An aspartate in a loop of the enamine deaminase RidA, from Pseudomonadota, marks the site studied here, placing a negative charge beside a nonpolar patch of valine, proline and methionine. The site spans two loops and a helical stretch, and the binder is a nanobody. All structures and changes in binding described here come from computer prediction, not laboratory measurement.

Target sequence: MTAKRQNISSGSKFEEAFGYSRAVKVGETVYISGTIGMNFATGEVSADPVEQLRQVIRNIEPALKEAGSSLKDVVQITTYVTAPEVFQAIGPELGKIFGDIRPTNAALVVAFPVPDVTVEISATAVIGCGS

Starting nanobody: EVQLLESGGGLVQPGGSLRLSCAASGFTPRTYLMSWVRQAPGKGPEWVSAIWIVIGSADYADSVKGRFTISRDNSKNTLYLQMNSLRAEDTAVYYCAKGVTKENIYFDYRGQGTLVTVSS

Co-folded model of the target and the binder:
Amino acid sequence: MTAKRQNISSGSKFEEAFGYSRAVKVGETVYISGTIGMNFATGEVSADPVEQLRQVIRNIEPALKEAGSSLKDVVQITTYVTAPEVFQAIGPELGKIFGDIRPTNAALVVAFPVPDVTVEISATAVIGCGS
Amino acid sequence: EVQLLESGGGLVQPGGSLRLSCAASGFTPRTYLMSWVRQAPGKGPEWVSAIWIVIGSADYADSVKGRFTISRDNSKNTLYLQMNSLRAEDTAVYYCAKGVTKENIYFDYRGQGTLVTVSS
């Protein structure tokens, strides 16, 4: 029988080491793991939270594409930041990225296990819903 | 100014062992991939090993796999390379580096390195 789900990797060593996927596609739904603004090829994390947000999107988009989806199909995000000031700093860029998509969003102040990370996003997409 | 300081090199007989250390001074690195690169006299640089700091996952060049072990002591901000079963071809200056991969071994941060000589 055909498998019910598709696990999608970004090639990140974190996924391999901790037993998770960048995304999991089940039917028309794509579940996207909490994704930080690290360059997964080099391990670099920008000091600029806006650049971290851009890197989060760069890390998410290939997994969406592999699932047959895109950012326009994202219906829900959760935005994790290390401080209210970080959320204020990334706000205009969030508006640029999601202004025409308008997913649901919860914004939370948290701590991360990687000290330099200030931005993380988890997301859910429904394939084709943004067409 | 951030410096990477390599130490632990020396003269050793074939089959012997050495442990190299790399200490960072100054600013905490914003890079979570650390590497060892070596350069034999008259040769270009050769990537040896890398470790992902948070997860501890390590990769090795085929020429050293099974003989060398990369590790990190997070409490001391120190990178190690345990080198066992040393061979004459391991003779090189060893450098630690940030964000260097097998596919791209150009690096901006390096100290003087530490010389390992394996006499045959």
């Amino acid at each position: 029988m055909t498998a019910k789900r598709q696990n999608i990797s970004s090639g990140s060593k974190f996924e391999e080491a901790f037993g998770y996927s960048r995304a999991v596609k089940v039917g028309e739904t794509v579940y996207i793991s909490g994704t930080i603004g690290m360059n997964f090829a080099t391990g670099e994390v920008s000091a600029d939270p806006v650049e971290q947000l851009r890197q989060v999107i760069r890390n998410i988009e290939p997994a969406l594409k592999e699932a047959g989806s895109s950012l326009k199909d994202v219906v829900q995000i959760t935005t994790y930041v290390t401080a209210p000031e970080v959320f204020q700093a990334i706000g205009p860029e969030l508006g640029k990225i999601f202004g025409d998509i308008r997913p649901t969003n919860a914004a939370l102040v948290v701590a991360f296990p990687v000290p330099d990370v200030t931005v993380e996003i988890s997301a859910t997409a429904v394939i084709g819903c943004g067409s | 100014e951030v410096q990477l300081l390599e130490s632990g090199g020396g003269l050793v007989q074939p089959g012997g062992s050495l442990r190299l250390s790399c200490a960072a001074s100054g600013f905490t690195p914003r890079t979570y991939l650390m590497s060892w690169v070596r350069q034999a006299p008259g040769k270009g640089p050769e990537w040896v090993s890398a470790i992902w700091i948070v997860i501890g996952s390590a990769d090795y060049a085929d020429s050293v796999k099974g003989r060398f072990t990369i590790s990190r002591d997070n409490s001391k901000n120190t990178l190690y390379l345990q080198m066992n079963s040393l061979r004459a071809e391991d003779t090189a200056v060893y450098y630690c580096a940030k964000g260097v991969t097998k596919e791209n071994i150009y690096f901006d941060y390096r100290g003087q390195g530490t010389l390992v000589t394996v006499s045959s």

Numbering runs sequentially along each chain and follows no antibody scheme. In the starting model, Arg30 in the binder's CDR1 forms a salt bridge with that aspartate, target Asp116. Binder Tyr32 hydrogen-bonds to it while lying against target Met38, Val45, Val114 and Pro115. In CDR2, Trp52 and Ile55 rest on the target's helical stretch, and Asp59 pairs with target Lys13. Each variant is made from, and compared with, the best design so far, called the working design.

## Variant 1

Under P29S, V54L and F107G, the interface is predicted to become stronger. In CDR2, Val54 lies against target Val114, and the longer leucine also reaches target Phe14, plausibly bridging these nonpolar surfaces. Binder position 29 only grazes target Asp116 before and after, and position 107 in CDR3 has no stable contact. Leu54 offers the most visible explanation, but its effect is not isolated. All three edits enter the working design.

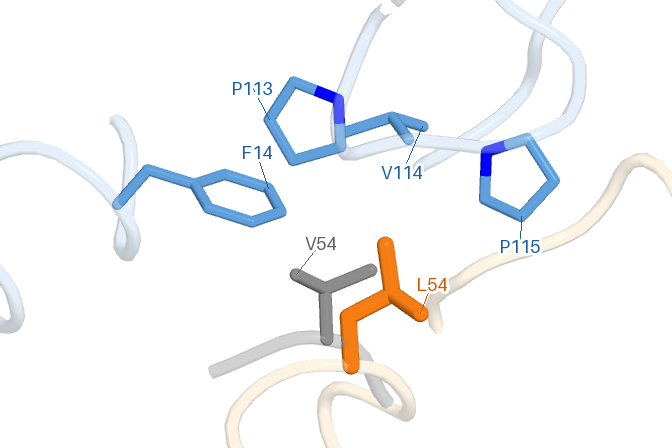
V54L near target Phe14, Pro113, Val114 and Pro115, with the old side chain in gray, the new one in orange and target residues in blue. Here and below, any dashes link polar atoms that lie close in one sampled model; only those that persist from model to model count as bonds in the text.

## Variant 2

For L54I, I105V and D108G, the prediction is essentially unchanged binding. Binder Ile54, branched closer to the backbone than leucine, keeps target Val114 but loses Phe14. The edited CDR3 positions stay out of the interface, although binder Thr101 gains contact with target Thr42. The loss and gain may offset each other, or both may matter little. The working design is retained.

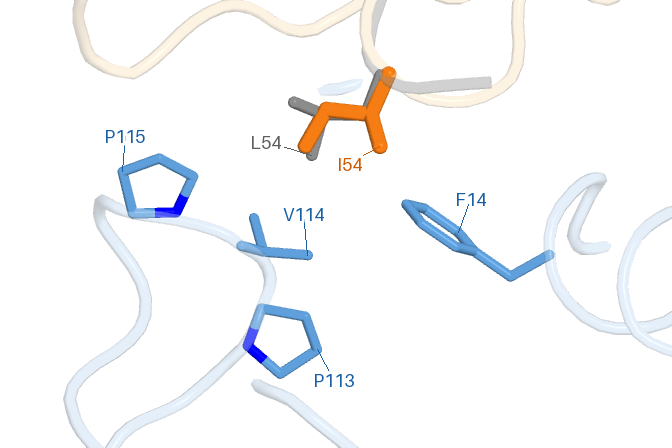
L54I beside target Phe14, Pro113, Val114 and Pro115.

## Variant 3

Versus the working design, the variant with S29Y, S57N and D59P is predicted to bind far worse. It cannot be placed reliably on the target, so only the former contacts offer clues. Proline at binder position 59 removes the carboxylate that pairs with target Lys13 and may also distort the backbone. Binder Ser29 and Ser57 merely brush target Asp116 and Lys13, respectively, though larger replacements could crowd them. The edits are discarded.

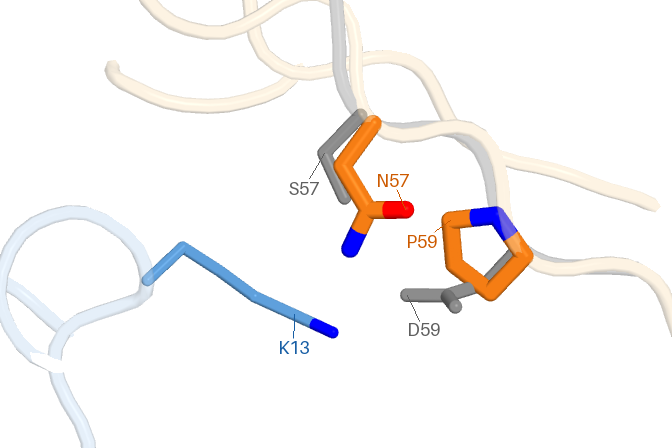
D59P and S57N near target Lys13, with the variant laid onto the earlier design's pose.

## Variant 4

With L54I, I105V and G107F, the modelled interface becomes neither stronger nor weaker. Binder Ile54 gives up leucine's packing against target Phe14 and Val114 and only skims Pro113 and Pro115, which suggests that this packing is dispensable here. Neither Val105 nor the restored Phe107 in CDR3 engages the target steadily. None of the edits is kept.

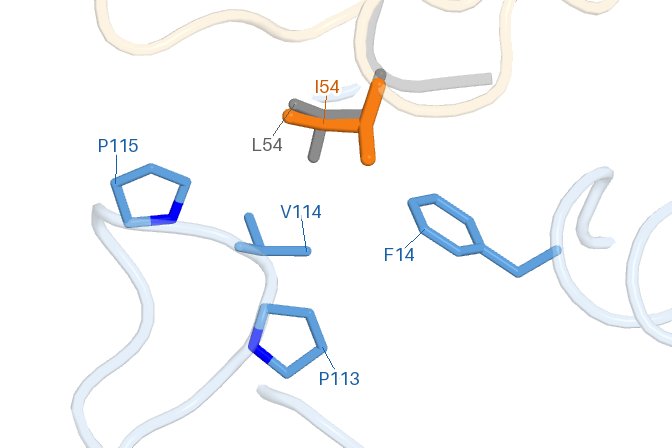
L54I with target Phe14, Pro113, Val114 and Pro115.

## Variant 5

The prediction for S29I, R30A and G99T is greatly reduced binding. In the working design, binder Arg30 makes a backbone hydrogen bond with target Val45 and rests against Ala47 and Asp116. Alanine could keep the backbone bond but lacks the reach and positive charge that suit this acidic spot. Binder Gly99 sits close to target Thr42, where a side chain might not fit. No dependable pose emerges to separate these possibilities, and the edits are dropped.

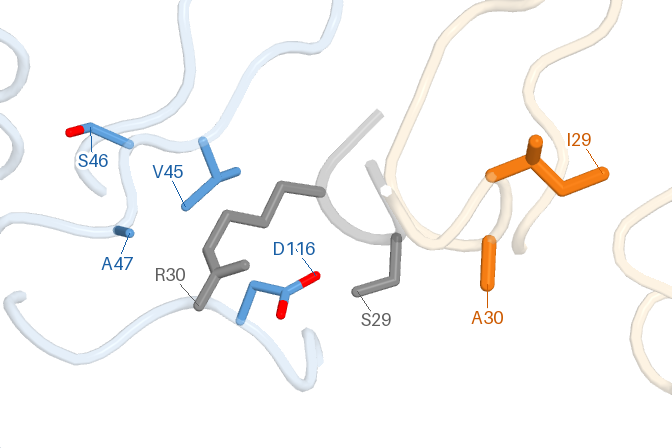
R30A and S29I superimposed on the earlier design's pose, with target Val45, Ser46, Ala47 and Asp116.

## Variant 6

Compared with the working design, R30Y, Y32R and L33T together are expected to bind far worse. The ring of binder Tyr32 suits the nonpolar patch around target Met38 and Pro115, while its hydroxyl can bond to Asp116. Arginine probably fills that space poorly, so swapping the two residue types need not preserve their roles. The binder also gives up Leu33, which meets target Thr42. The new arrangement is uncertain, and the variant is set aside.

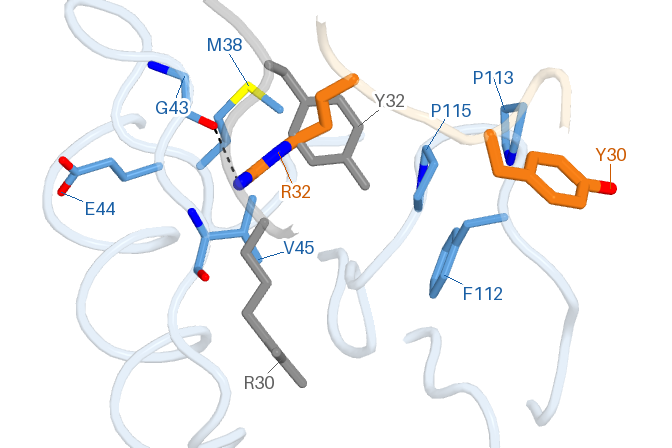
Y32R and R30Y among target Met38, Gly43, Glu44, Val45, Phe112, Pro113 and Pro115.

## Variant 7

Under R30Q, L33I and S57M, the interface is predicted to weaken. Glutamine retains some of binder Arg30's length but removes its charge near target Asp116. Binder Ile33 alters the branching beside target Thr42, and Met57 adds bulk near target Lys13. Any of these could contribute, as the model yields no trustworthy placement. The working design stands.

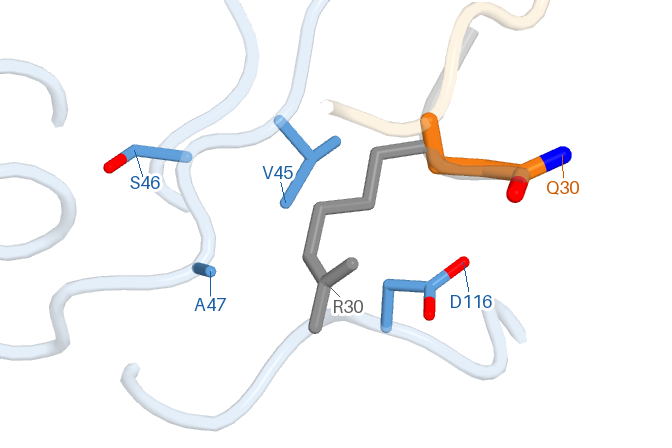
R30Q near target Val45, Ser46, Ala47 and Asp116.

## Variant 8

For T31N, Y32Q and D108R, the computed result is reduced binding. Binder Thr31 hydrogen-bonds to target Glu44, a geometry that asparagine may not reproduce. Gln32 can form hydrogen bonds but has no ring to cover target Met38, Val45 and Pro115, while binder Asp108 has no lasting contact to lose. Without a reliable pose these explanations remain inferences. The edits are not carried forward.

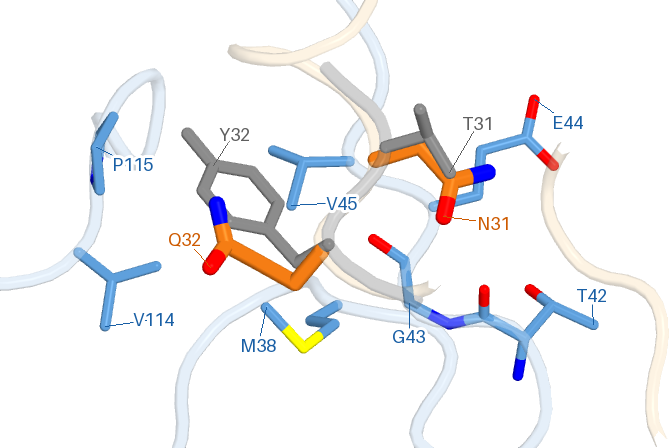
Y32Q and T31N with target Met38, Thr42, Gly43, Glu44, Val45, Val114 and Pro115.

## Variant 9

Against the working design, the S29I and Y32V variant is predicted to bind far worse. Valine is nonpolar, but it is much shorter than binder Tyr32 and has no hydroxyl for target Asp116, so hydrophobicity alone seems insufficient. The pose is unresolved, and an effect of binder Ile29 at the edge of the site cannot be excluded. Both edits are rejected.

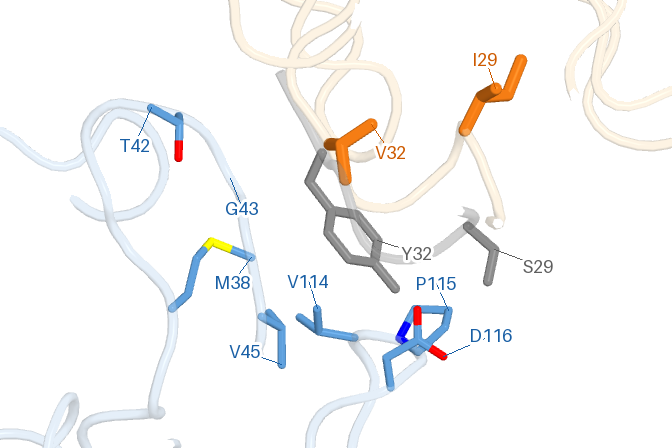
Y32V and S29I with target Met38, Thr42, Gly43, Val45, Val114, Pro115 and Asp116.

## Variant 10

With T31L, I55V and N104Y, the modelled interface becomes much weaker. Leucine lacks the hydroxyl that binder Thr31 offers target Glu44. Valine shortens binder Ile55, which spans target Lys13, Phe14, Ala17 and Phe18, and Tyr104 enlarges a CDR3 position that had no stable contact. The lost hydrogen bond and thinner helix packing are plausible causes, but no firm pose confirms either. The working design is unchanged.

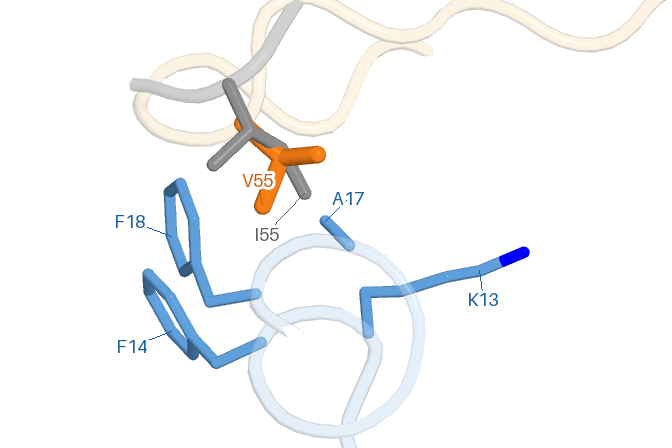
I55V beside target Lys13, Phe14, Ala17 and Phe18.

## Variant 11

The prediction for L54I and G107F is no appreciable change in binding. Binder Ile54 touches target Val114 without Phe14, and Phe107 again finds no steady partner. Binder Arg30 gains hydrogen bonds to the backbone of target Val45, Ser46 and Asp116, showing that extra modelled bonds need not bring a net benefit. The working design keeps Leu54 and Gly107.

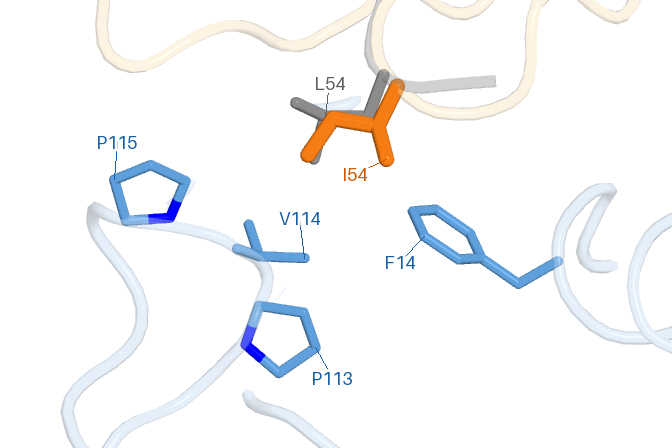
L54I near target Phe14, Pro113, Val114 and Pro115.

## Variant 12

Versus the working design, L33S with T101S is predicted to bind far better. Binder Leu33 presses against target Thr42, whereas serine only grazes Thr42 and Gly43. In CDR3, Ser101 settles against target Ala41, which threonine scarcely reached. Binder Thr31 also gains packing with target Glu44, and Tyr32 with target Gly43. Smaller side chains may let this target loop seat more closely, although the two edits are not separated here. Both join the working design.

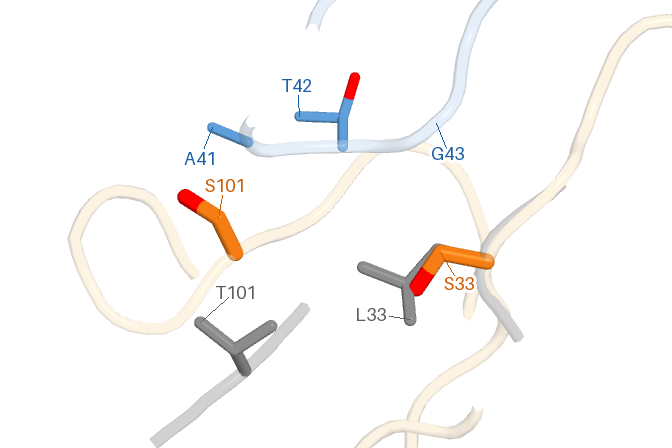
L33S and T101S beside target Ala41, Thr42 and Gly43.

## Variant 13

Under S33L, L54I and I105V, the interface is expected to become much weaker. Binder Leu33 regains target Thr42, but Trp52 loses target Ala41, and binder Lys98 loses its salt bridge with target Glu44. An added bond from binder Arg30 to the backbone of target Val45 does not compensate. Ile54 keeps target Phe14 and Val114, and Val105 stays out of contact, so the likeliest cause is Leu33 holding the loop away. The edits are discarded.

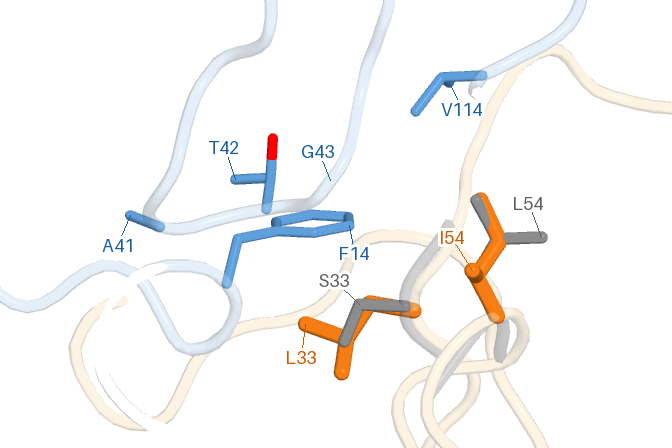
L54I and S33L with target Phe14, Ala41, Thr42, Gly43 and Val114.

## Variant 14

For S33L, L54V and D108G, the prediction is sharply reduced binding. Binder Leu33 again meets target Thr42, while Trp52 and Ser101 both lose their packing with target Ala41. Leucine thus appears to gain its contact at its neighbours' expense. Binder Val54 may add to the loss, leaving target Phe14 and Val114 for a glancing approach to Pro113 and Pro115. Gly108 has no stable contact, and the working design is retained.

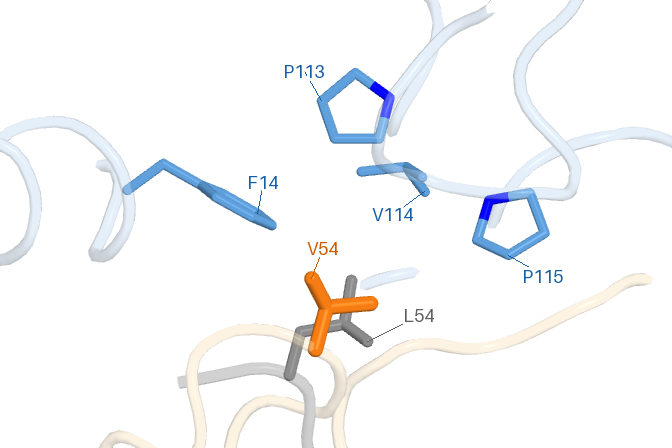
L54V near target Phe14, Pro113, Val114 and Pro115.

## Variant 15

Relative to the working design, the variant with Y32M, W52I and G99Y is predicted to bind far worse. It removes the rings of binder Tyr32 and Trp52, the latter of which covers target Lys13, Phe40, Ala41 and Gly43. It also adds a ring at binder Gly99, whose backbone hydrogen-bonds to target Glu44. Lost packing and new crowding are both plausible, but no credible pose is found. None of the edits is kept.

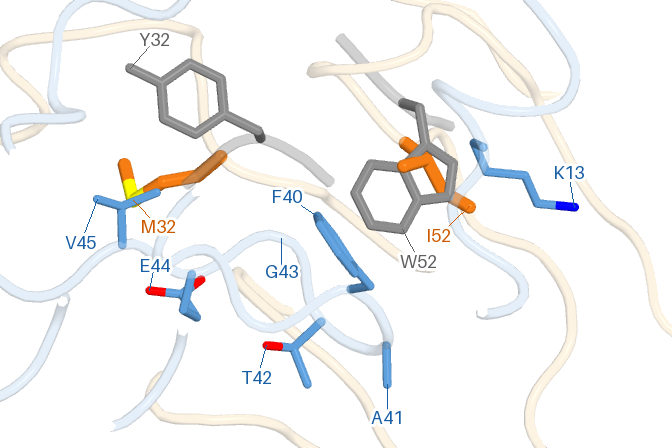
Y32M and W52I laid onto the earlier design's pose, with target Lys13, Phe40, Ala41, Thr42, Gly43, Glu44 and Val45.

## Variant 16

With Y32M and I55V, the computed interface becomes much weaker. Binder Met32 still lies against target Met38, Val114 and Pro115, but loses tyrosine's packing with Gly43, Val45 and Asp116 and its hydrogen bonds to Gly43 and Asp116. Binder Val55 keeps target Phe14, Ala17 and Phe18 but not Lys13, and Leu54 parts from target Val114. Methionine seems to reproduce only part of tyrosine's role, though either edit could drive the decline. Both are dropped.

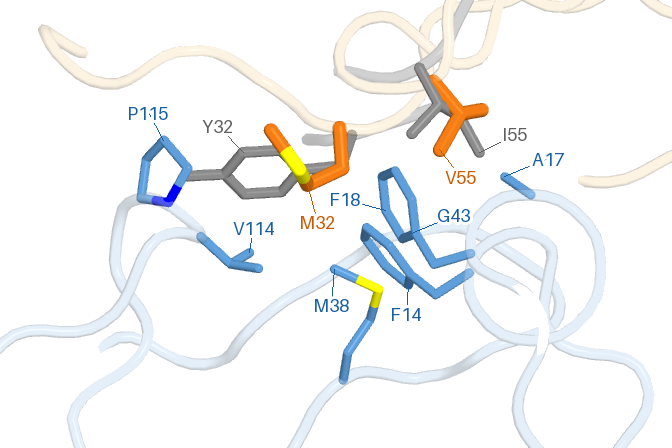
Y32M and I55V among target Phe14, Ala17, Phe18, Met38, Gly43, Val114 and Pro115.

## Variant 17

The prediction for I105V, Y106N and D108G is enhanced binding. None of these CDR3 positions touches the target steadily before or after, so contacts do not explain the gain. An indirect effect on loop shape is possible. I105V and D108G also occur in the neutral variant 2, but its different background prevents crediting Y106N alone. All three edits enter the working design.

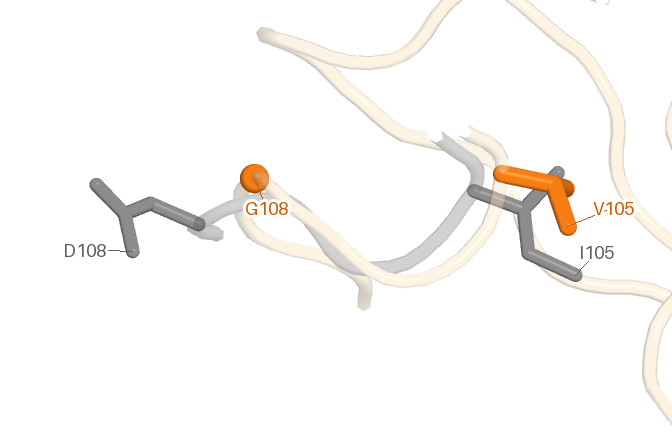
D108G and I105V, with no target residue close enough to be drawn.

## Variant 18

Versus the working design, S33L with S101N is predicted to bind worse. Binder Asn101 keeps the packing with target Ala41 and adds a hydrogen bond to its backbone. However, Leu33 returns to target Thr42, and binder Trp52 loses target Ala41, as in variants 13 and 14. The recurrence points to bulk at position 33, although S33L is not tested alone. Neither edit is adopted.

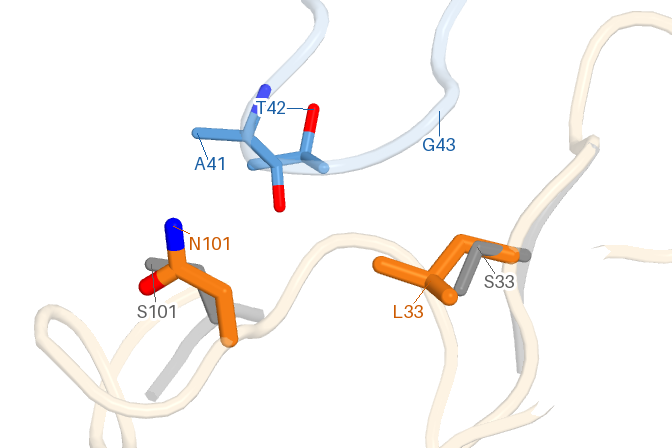
S101N and S33L beside target Ala41, Thr42 and Gly43.

## The final design

The best design overall is variant 17: EVQLLESGGGLVQPGGSLRLSCAASGFTSRTYSMSWVRQAPGKGPEWVSAIWILIGSADYADSVKGRFTISRDNSKNTLYLQMNSLRAEDTAVYYCAKGVSKENVNGGYRGQGTLVTVSS

It carries P29S, L33S, V54L, T101S, I105V, Y106N, F107G and D108G. It is predicted to bind far better than the starting nanobody, with moderate confidence in the modelled interface.

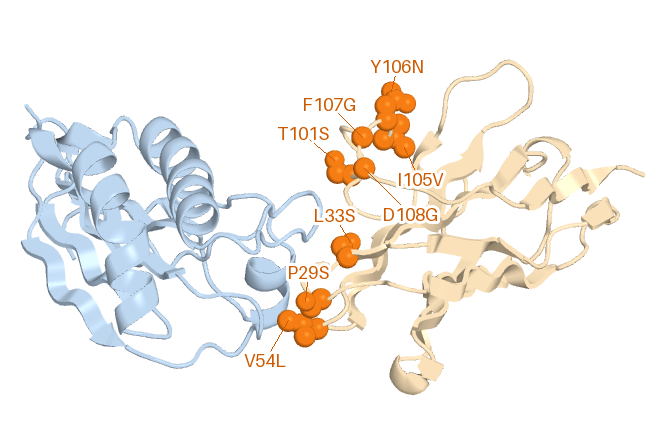
The whole final complex, with the target in pale blue, the binder in pale orange and side chains that differ from the start as orange spheres.

## What the target favors

The predictions favor a binder anchored by CDR1. Tyr32 supplies a ring for the patch formed by target Met38, Val45, Val114 and Pro115, together with hydrogen bonds to Gly43 and Asp116. Beside it, the long, positive Arg30 lies along target Ala47 and Asp116, and the hydroxyl of Thr31 bonds to target Glu44.

In CDR2, the favored side chains are an aromatic Trp52 against target Lys13, Ala41 and Gly43, an aliphatic Ile55 on the helix, and an acidic Asp59 for target Lys13. Position 54 appears to accept leucine or isoleucine near target Val114. Facing the target loop from Ala41 to Glu44, the predictions favor small binder residues, Ser33, Gly99 and Ser101, with a positive Lys98 for target Glu44.

The predictions argue against replacing binder Tyr32 or restoring leucine at position 33. Variants that alter Arg30, Thr31, Trp52, Ile55, Asp59 or Gly99 also fare worse, though all these edits come in combinations and their individual costs remain uncertain.